Engineer: The target is a DNA-binding protein from Bacillales.

Target sequence: MEYEVVYMKADYEPWWMFEDWEKMVQVRKHFETAEEAKGYLGELKNEFSAKYNYAEERNDCFFAYWSDCERMFCEGCDEDLQIFHGIISLVNGKPASITLINNSNI

Starting minibinder: NELLERIYYAIRRALNRLRRSDSREEDLEYAIEALNAAAELLEEAGDEEGARRILDRVEDAMDAYAEGRIDKEELRDRIAAQ

Folding the sequences together gives this model.
Amino acid sequence: MEYEVVYMKADYEPWWMFEDWEKMVQVRKHFETAEEAKGYLGELKNEFSAKYNYAEERNDCFFAYWSDCERMFCEGCDEDLQIFHGIISLVNGKPASITLINNSNI
Amino acid sequence: NELLERIYYAIRRALNRLRRSDSREEDLEYAIEALNAAAELLEEAGDEEGARRILDRVEDAMDAYAEGRIDKEELRDRIAAQ
Repeated sequence: MEYEVVYMKADYEPWWMFEDWEKMVQVRKHFETAEEAKGYLGELKNEFSAKYNYAEERNDCFFAYWSDCERMFCEGCDEDLQIFHGIISLVNGKPASITLINNSNI
Repeated sequence: NELLERIYYAIRRALNRLRRSDSREEDLEYAIEALNAAAELLEEAGDEEGARRILDRVEDAMDAYAEGRIDKEELRDRIAAQ
């Protein structure tokens, strides 16, 4: 199993995954185990929750964080667009949840 | 390519307007504008059949939204699937 956690910065939420989404990636980390990936995902979510005013999640594998004041003019759009800090968790190259693994503790 | 970039710009602009709008009629107008722009760009590329298929699917999603069968988030999902 290949586990990845991706941070992307774009003028759209990560769950859209438009054709150019990989060009928006800032950090892409690969993990051999779900536990390592879950740990890194948790660290990013904690950091972004403290840093940005709003959050939205979908399918337990797409996470978006933003603040209203962070916008950027898109010349091709001819408008100021909202900037989103997005996190995606991937299993074997496809978006998938990694947070439901082994909640038991000893 | 440049044509695909123009289509993605139009879609991103429509999504931005949908996020700001709390009126279904206004949301439809912005989404229809994006659909027409996307269709024109695909026709310019010479892939008329592909353009029609994408527009038909997105138009069906917009109709479902206007009729209350899906919400804004499901509309966004169906548009992204194109």

Analyst: All structures and binding outcomes here come from computed models, not measurements.

Engineer: The first trial is I7L, in binder helix 1. What happens?

Analyst: It is predicted to be tolerated, with no gain. Neither side chain keeps a contact with the target. Binder Y8 picks up packing and a hydrogen bond with target D20, but the starting design stays the parent.

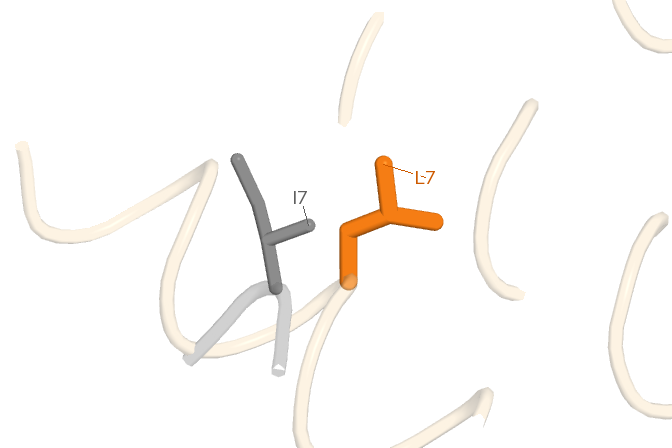
The I7L site, with no target residue nearby; close-ups show old side chains in gray, new ones in orange and target residues in blue. These views use one predicted model apiece and draw its polar contacts as dashes; the text goes by what most predictions agree on, which may be fewer bonds.

Engineer: What about R19L, further along that helix?

Analyst: Predicted affinity is far lower. The arginine forms a salt bridge with target E13 and lies against target F84. With leucine, the complex cannot be modelled reliably. Leucine keeps hydrocarbon character but lacks arginine's charge and reach, either of which may matter.

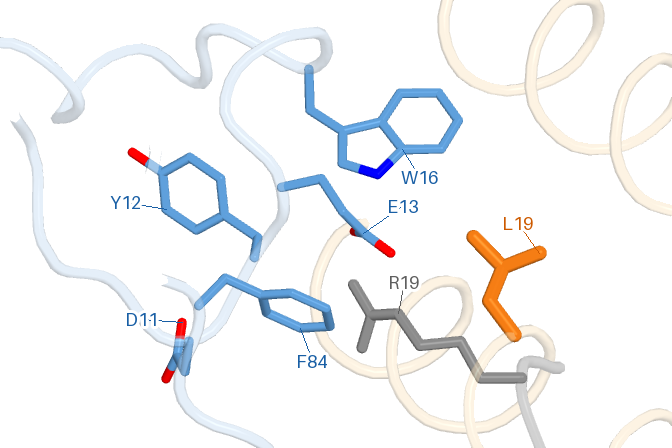
R19L with target D11, E13 and F84.

Engineer: And N16L, also in helix 1?

Analyst: It is a much poorer predicted binder. The asparagine rests against target L81, so leucine might seem a natural partner, yet no dependable binding arrangement emerges. The site may prefer a compact polar group.

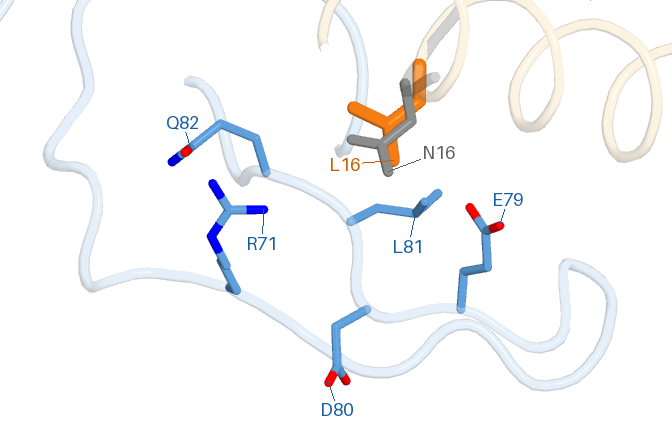
N16L with target E79, D80, L81 and Q82.

Engineer: How do L28K in helix 2 and D77P in helix 4 fare together?

Analyst: The pair outperforms the parent in silico, and both edits are kept. L28 has no stable contact, whereas K28 lies against target W16, as lysine's long chain can do with an aromatic ring. D77 only grazes target R58, and P77 has no lasting contact.

The binder also shifts: its E25 and E29 meet target W16, E25 forms a salt bridge with target R58, and its R12 leaves target Y12. Helix 2's new involvement may explain the gain, but this trial cannot separate the edits.

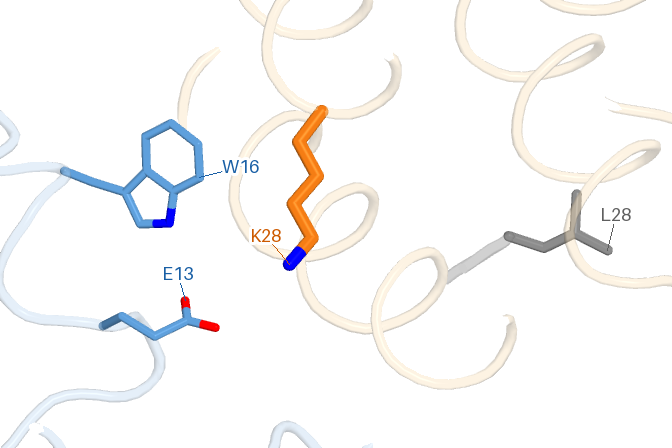
L28K with target E13 and W16.

Engineer: What does L75V do in helix 4?

Analyst: It is predicted to be severely damaging, leaving no trustworthy model of the complex. L75 has no steady hold on the target, so contacts don't explain this. A shorter, beta-branched side chain might disturb the binder's own fold.

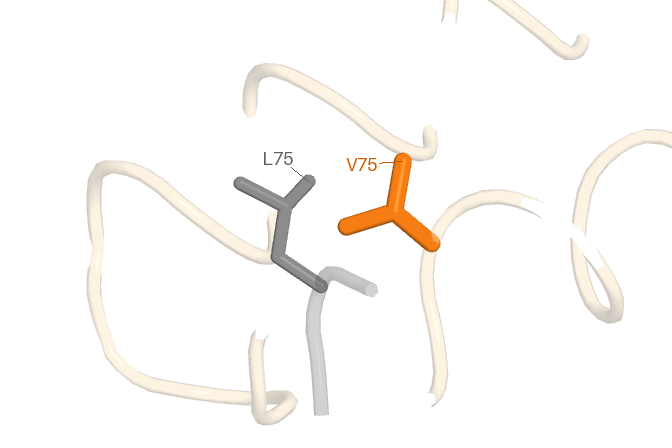
The L75V site, with no target residue close enough to draw.

Engineer: And R24S, in the loop before helix 2?

Analyst: That underperforms heavily in silico. The binder's placement becomes uncertain, although the arginine has no persistent target contact to lose. The cause is unclear.

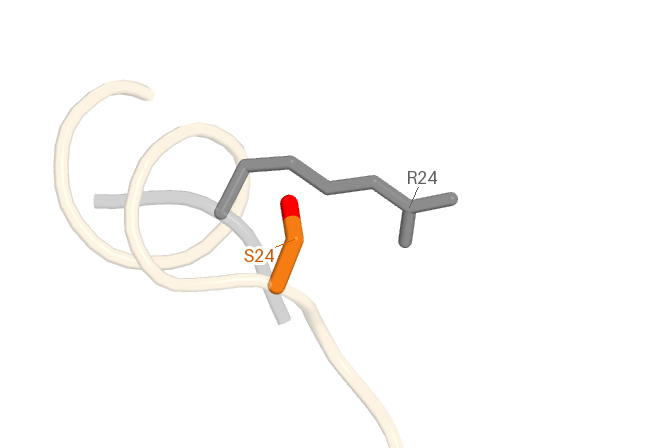
The R24S site, with no target residue nearby.

Engineer: Next door, at the start of helix 2, is E25Y.

Analyst: Predicted affinity falls sharply. The glutamate packs against target W16 and pairs with target R58, while the tyrosine variant yields no credible complex. Losing the charge pair, adding a bulky ring, or both could be responsible.

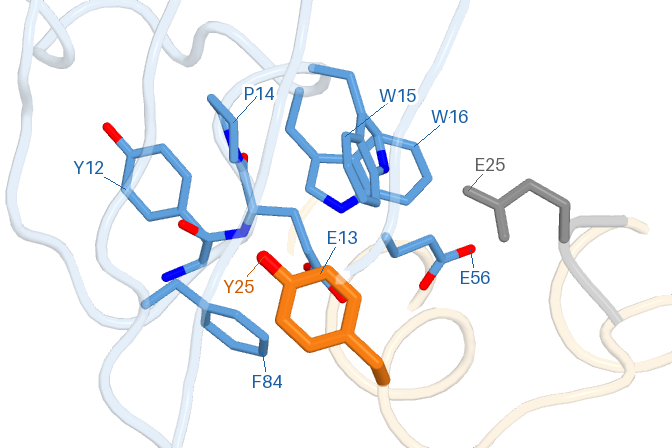
E25Y with target W15, W16, E56 and F84.

Engineer: Back in helix 1, how does N16Y do?

Analyst: It is a far poorer predicted binder. In the current parent, the asparagine hydrogen-bonds to target E79 and the backbone of target D80 and Q82, besides touching L81. Tyrosine gives no reliable placement. Its ring is probably too large for that close polar fit.

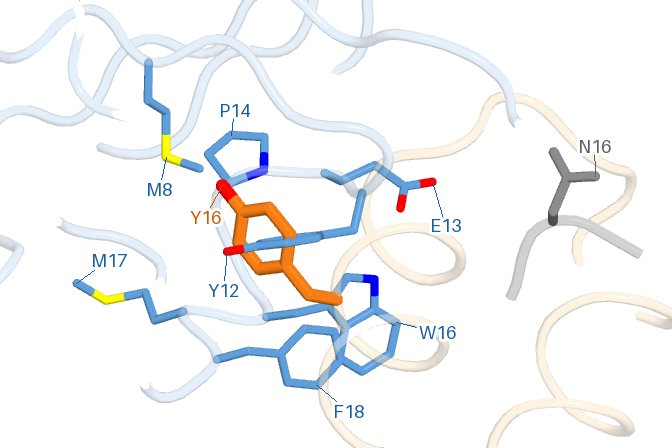
N16Y with target Y12, W16 and F18.

Engineer: What about R13G, a turn earlier?

Analyst: The edit is predicted to be very damaging. The arginine hydrogen-bonds to the backbone of target C77 and lies against target C77 and E79. With glycine, no convincing complex forms in the model. Removing the side chain forfeits those contacts and may also loosen the helix.

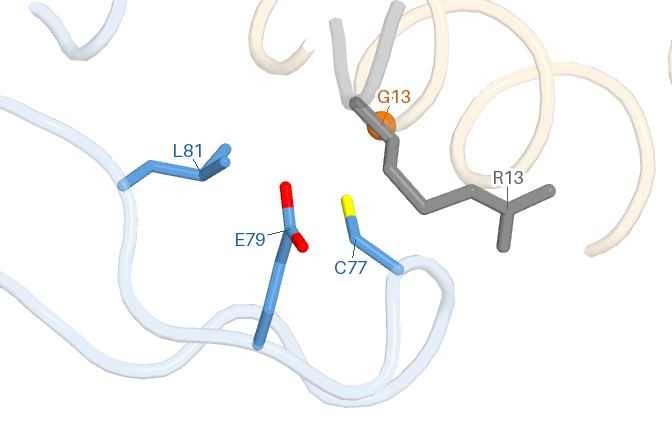
R13G with target C77, E79 and L81.

Engineer: And L42I, in helix 2?

Analyst: Predicted affinity is higher, so this becomes the parent. Neither residue maintains a target contact, and binder R20 even loses a salt bridge with target E79. The contacts don't account for the improvement; altered packing within the binder is one possibility.

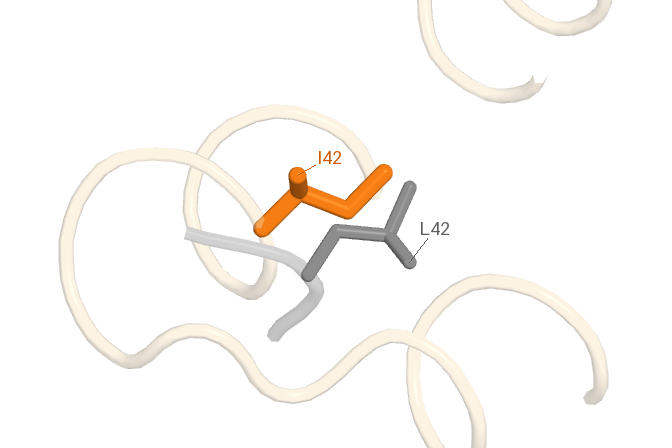
The L42I site, with no target residue close enough to draw.

Engineer: What happens with R19A?

Analyst: It falls far short of the parent in silico, with no dependable placement. Alanine can supply neither the salt bridge to target E13 nor the reach to target F84. Together with the leucine result, that suggests this position wants a long, positive side chain.

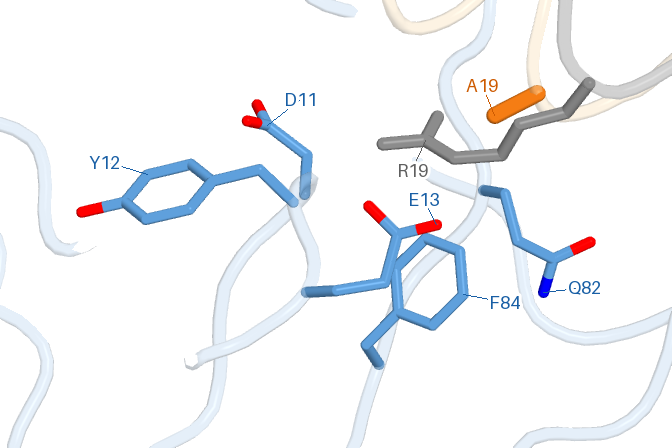
R19A with target E13, Q82 and F84.

Engineer: How about R17V, in the same helix?

Analyst: Predicted affinity is much lower. The arginine packs against target E79 and forms a salt bridge with it, whereas the valine variant cannot be placed with confidence. A nonpolar group may be unwelcome beside that acid, though this trial doesn't establish that a positive charge is required.

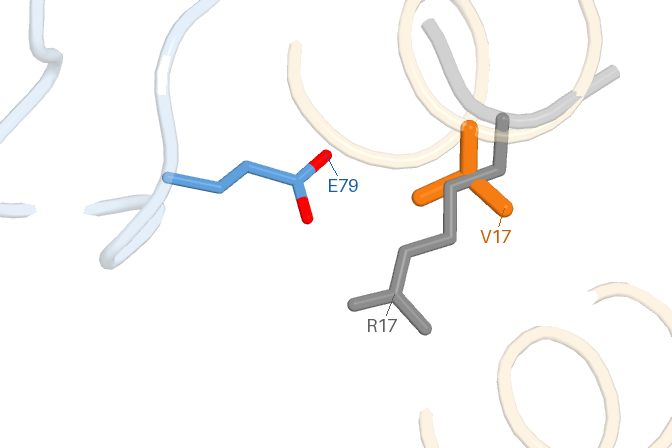
R17V with target E79.

Engineer: And I11K, also in helix 1?

Analyst: It is a better predicted binder and becomes the parent. Isoleucine only packs against target F18. Lysine preserves that contact and adds a salt bridge with target E19, while binder R12 also settles against F18. Lysine seems suited to an aromatic residue beside an acid, offering hydrocarbon to one and charge to the other.

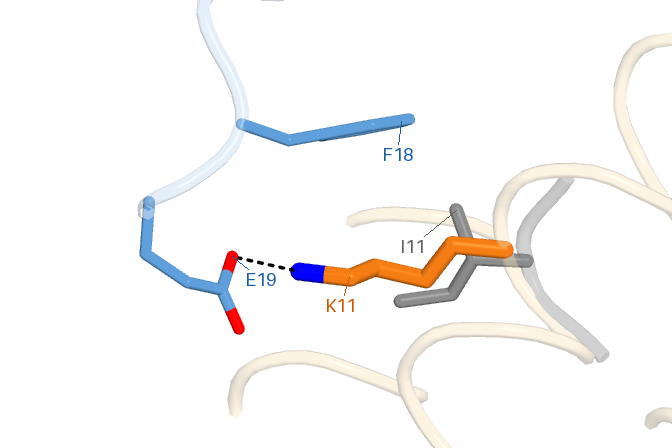
I11K with target F18 and E19.

Engineer: What comes of Y8Q in helix 1 together with A39E in helix 2?

Analyst: Predicted affinity is essentially unchanged, and neither edit is kept. The tyrosine packs against target F18 and D20 and hydrogen-bonds to D20; glutamine merely brushes target F18 and E19. A39 has no regular contact, while E39 puts negative charge near target E19, as binder E43 now does too. Binder K11 loses its bridge to E19.

These changes look unfavorable, so the contacts don't explain the even result. They do caution against treating K11's bridge as essential.

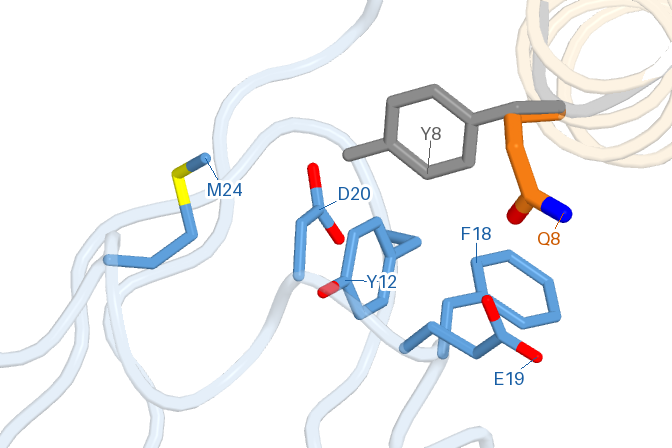
Y8Q with target F18, E19 and D20.

Engineer: What does A14V do in helix 1?

Analyst: It performs about like the parent in silico and is not adopted. Neither residue engages the target steadily. Binder R20 comes near the like-charged target R71, and binder Y8 loses its contacts with target D20, apparently at little cost.

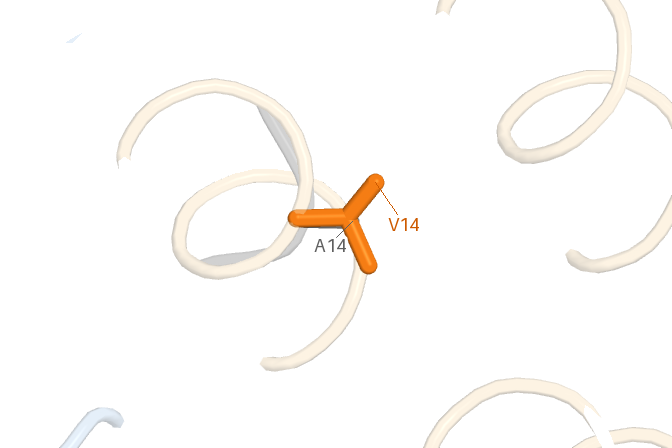
The A14V site, with no target residue nearby.

Engineer: And N16R?

Analyst: That is predicted to be strongly damaging. Arginine packs against target E79 and L81 and forms a salt bridge with E79, but asparagine's hydrogen bonds to the backbone of target D80 and Q82 are gone. Even with a complementary charge, a long side chain appears to fit this spot badly.

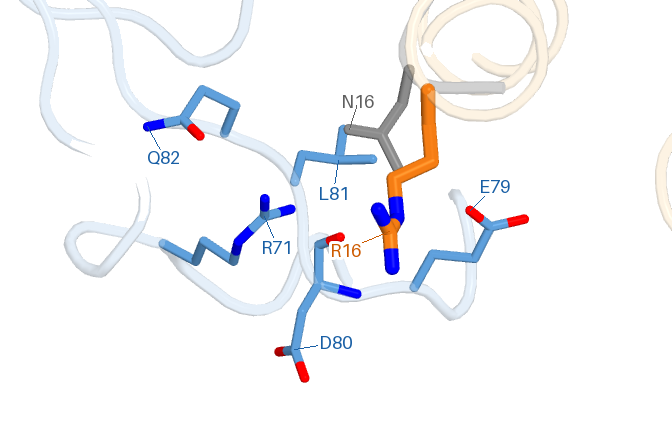
N16R with target E79, D80, L81 and Q82.

Engineer: What about P77D, restoring the original residue in helix 4?

Analyst: It is predicted to be neutral, so the parent keeps proline. Neither residue holds a target contact here. This suggests L28K mattered more in the earlier pair, although the binder has changed elsewhere since.

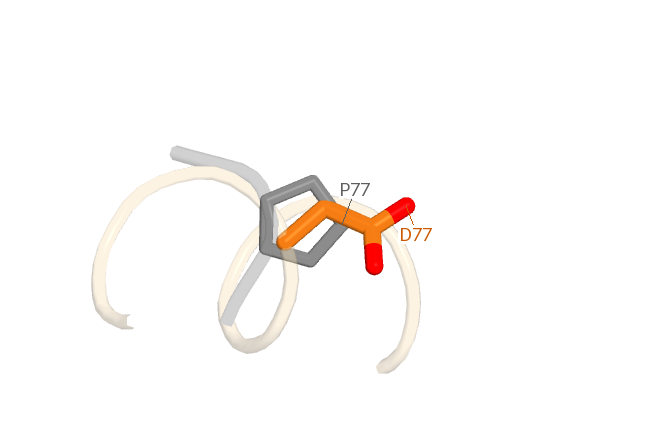
The P77D site, with no target residue close enough to draw.

Engineer: How does R17T fare?

Analyst: It is an equivalent predicted binder, and arginine stays. The salt bridge with target E79 gives way to a glancing touch, so that bridge is dispensable in this parent. Threonine resembles valine in shape but has a hydroxyl, which may suit the acidic neighbor better. However, this parent also has K11, which the valine variant lacked, so the comparison is imperfect.

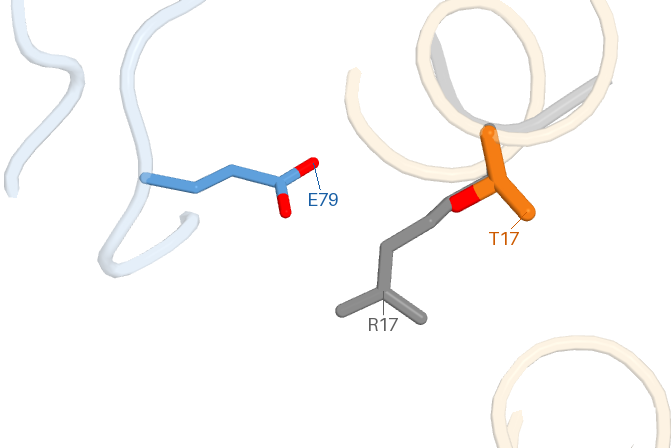
R17T with target E79.

Engineer: And N16S?

Analyst: Predicted affinity holds level, and the parent is retained. Serine keeps the hydrogen bond to target E79 but gives up the backbone bonds and the packing on target L81. Binder R20 gains a salt bridge with E79 while approaching target R71, and binder R13 stops packing against E79.

Since serine is tolerated and leucine, tyrosine and arginine are not, being small and polar probably matters more than preserving every hydrogen bond.

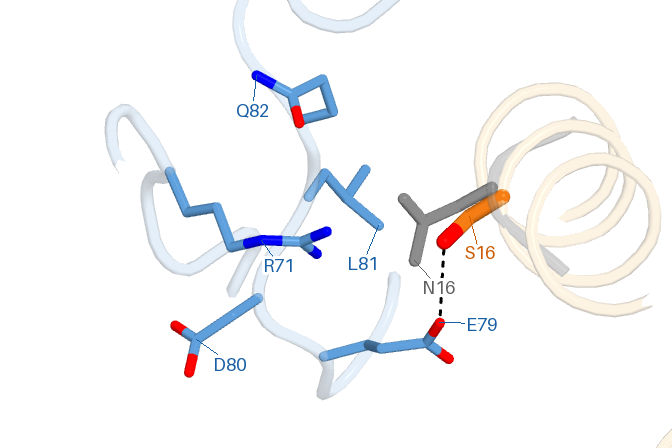
N16S with target E79, D80, L81 and Q82.

Engineer: Which design comes out best overall?

Analyst: The one carrying I11K, L28K, L42I and D77P, a far better predicted binder than the start, with a confidently modelled interface.

Final sequence: NELLERIYYAKRRALNRLRRSDSREEDKEYAIEALNAAAELIEEAGDEEGARRILDRVEDAMDAYAEGRIDKEELRPRIAAQ

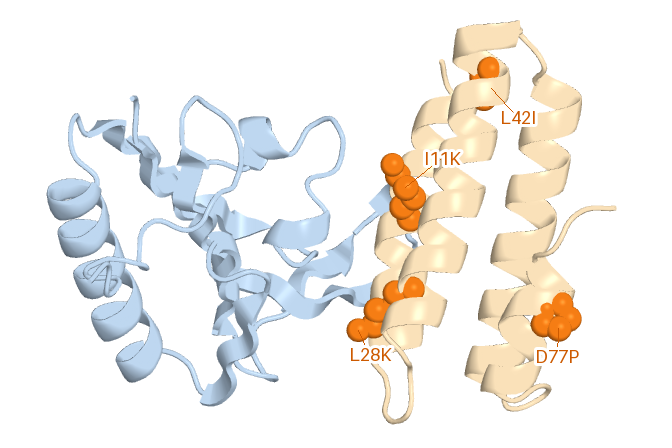
The final complex, with the target pale blue, the binder pale orange and side chains that differ from the start as orange spheres.

Engineer: So what does this target want from a binder?

Analyst: The predictions favor a positively charged helix 1 facing the target's acids. Binder K11 pairs with target E19, R12 with D11, R13 and R17 with E79, and R19 with E13. Of those edited, arginines 13 and 19 look most worth preserving, while 17 can accept threonine. Binder position 16 wants a small polar side chain, asparagine or serine.

The target's aromatics provide packing surfaces. Its F18 meets binder Y8, K11, R12, L15 and I32, and its W16 meets binder L15, K28, E29 and I32, so long charged side chains can serve alongside hydrophobic ones. Binder Y9 covers target C74, G76 and C77, and binder E25 supplies an acid for target R58.

The models argue against larger residues at binder position 16, glycine at 13, valine at 17, short or nonpolar residues at 19, and tyrosine at 25. They also favor keeping binder R24, I42 and L75, a reminder that positions without target contacts can still affect predicted binding.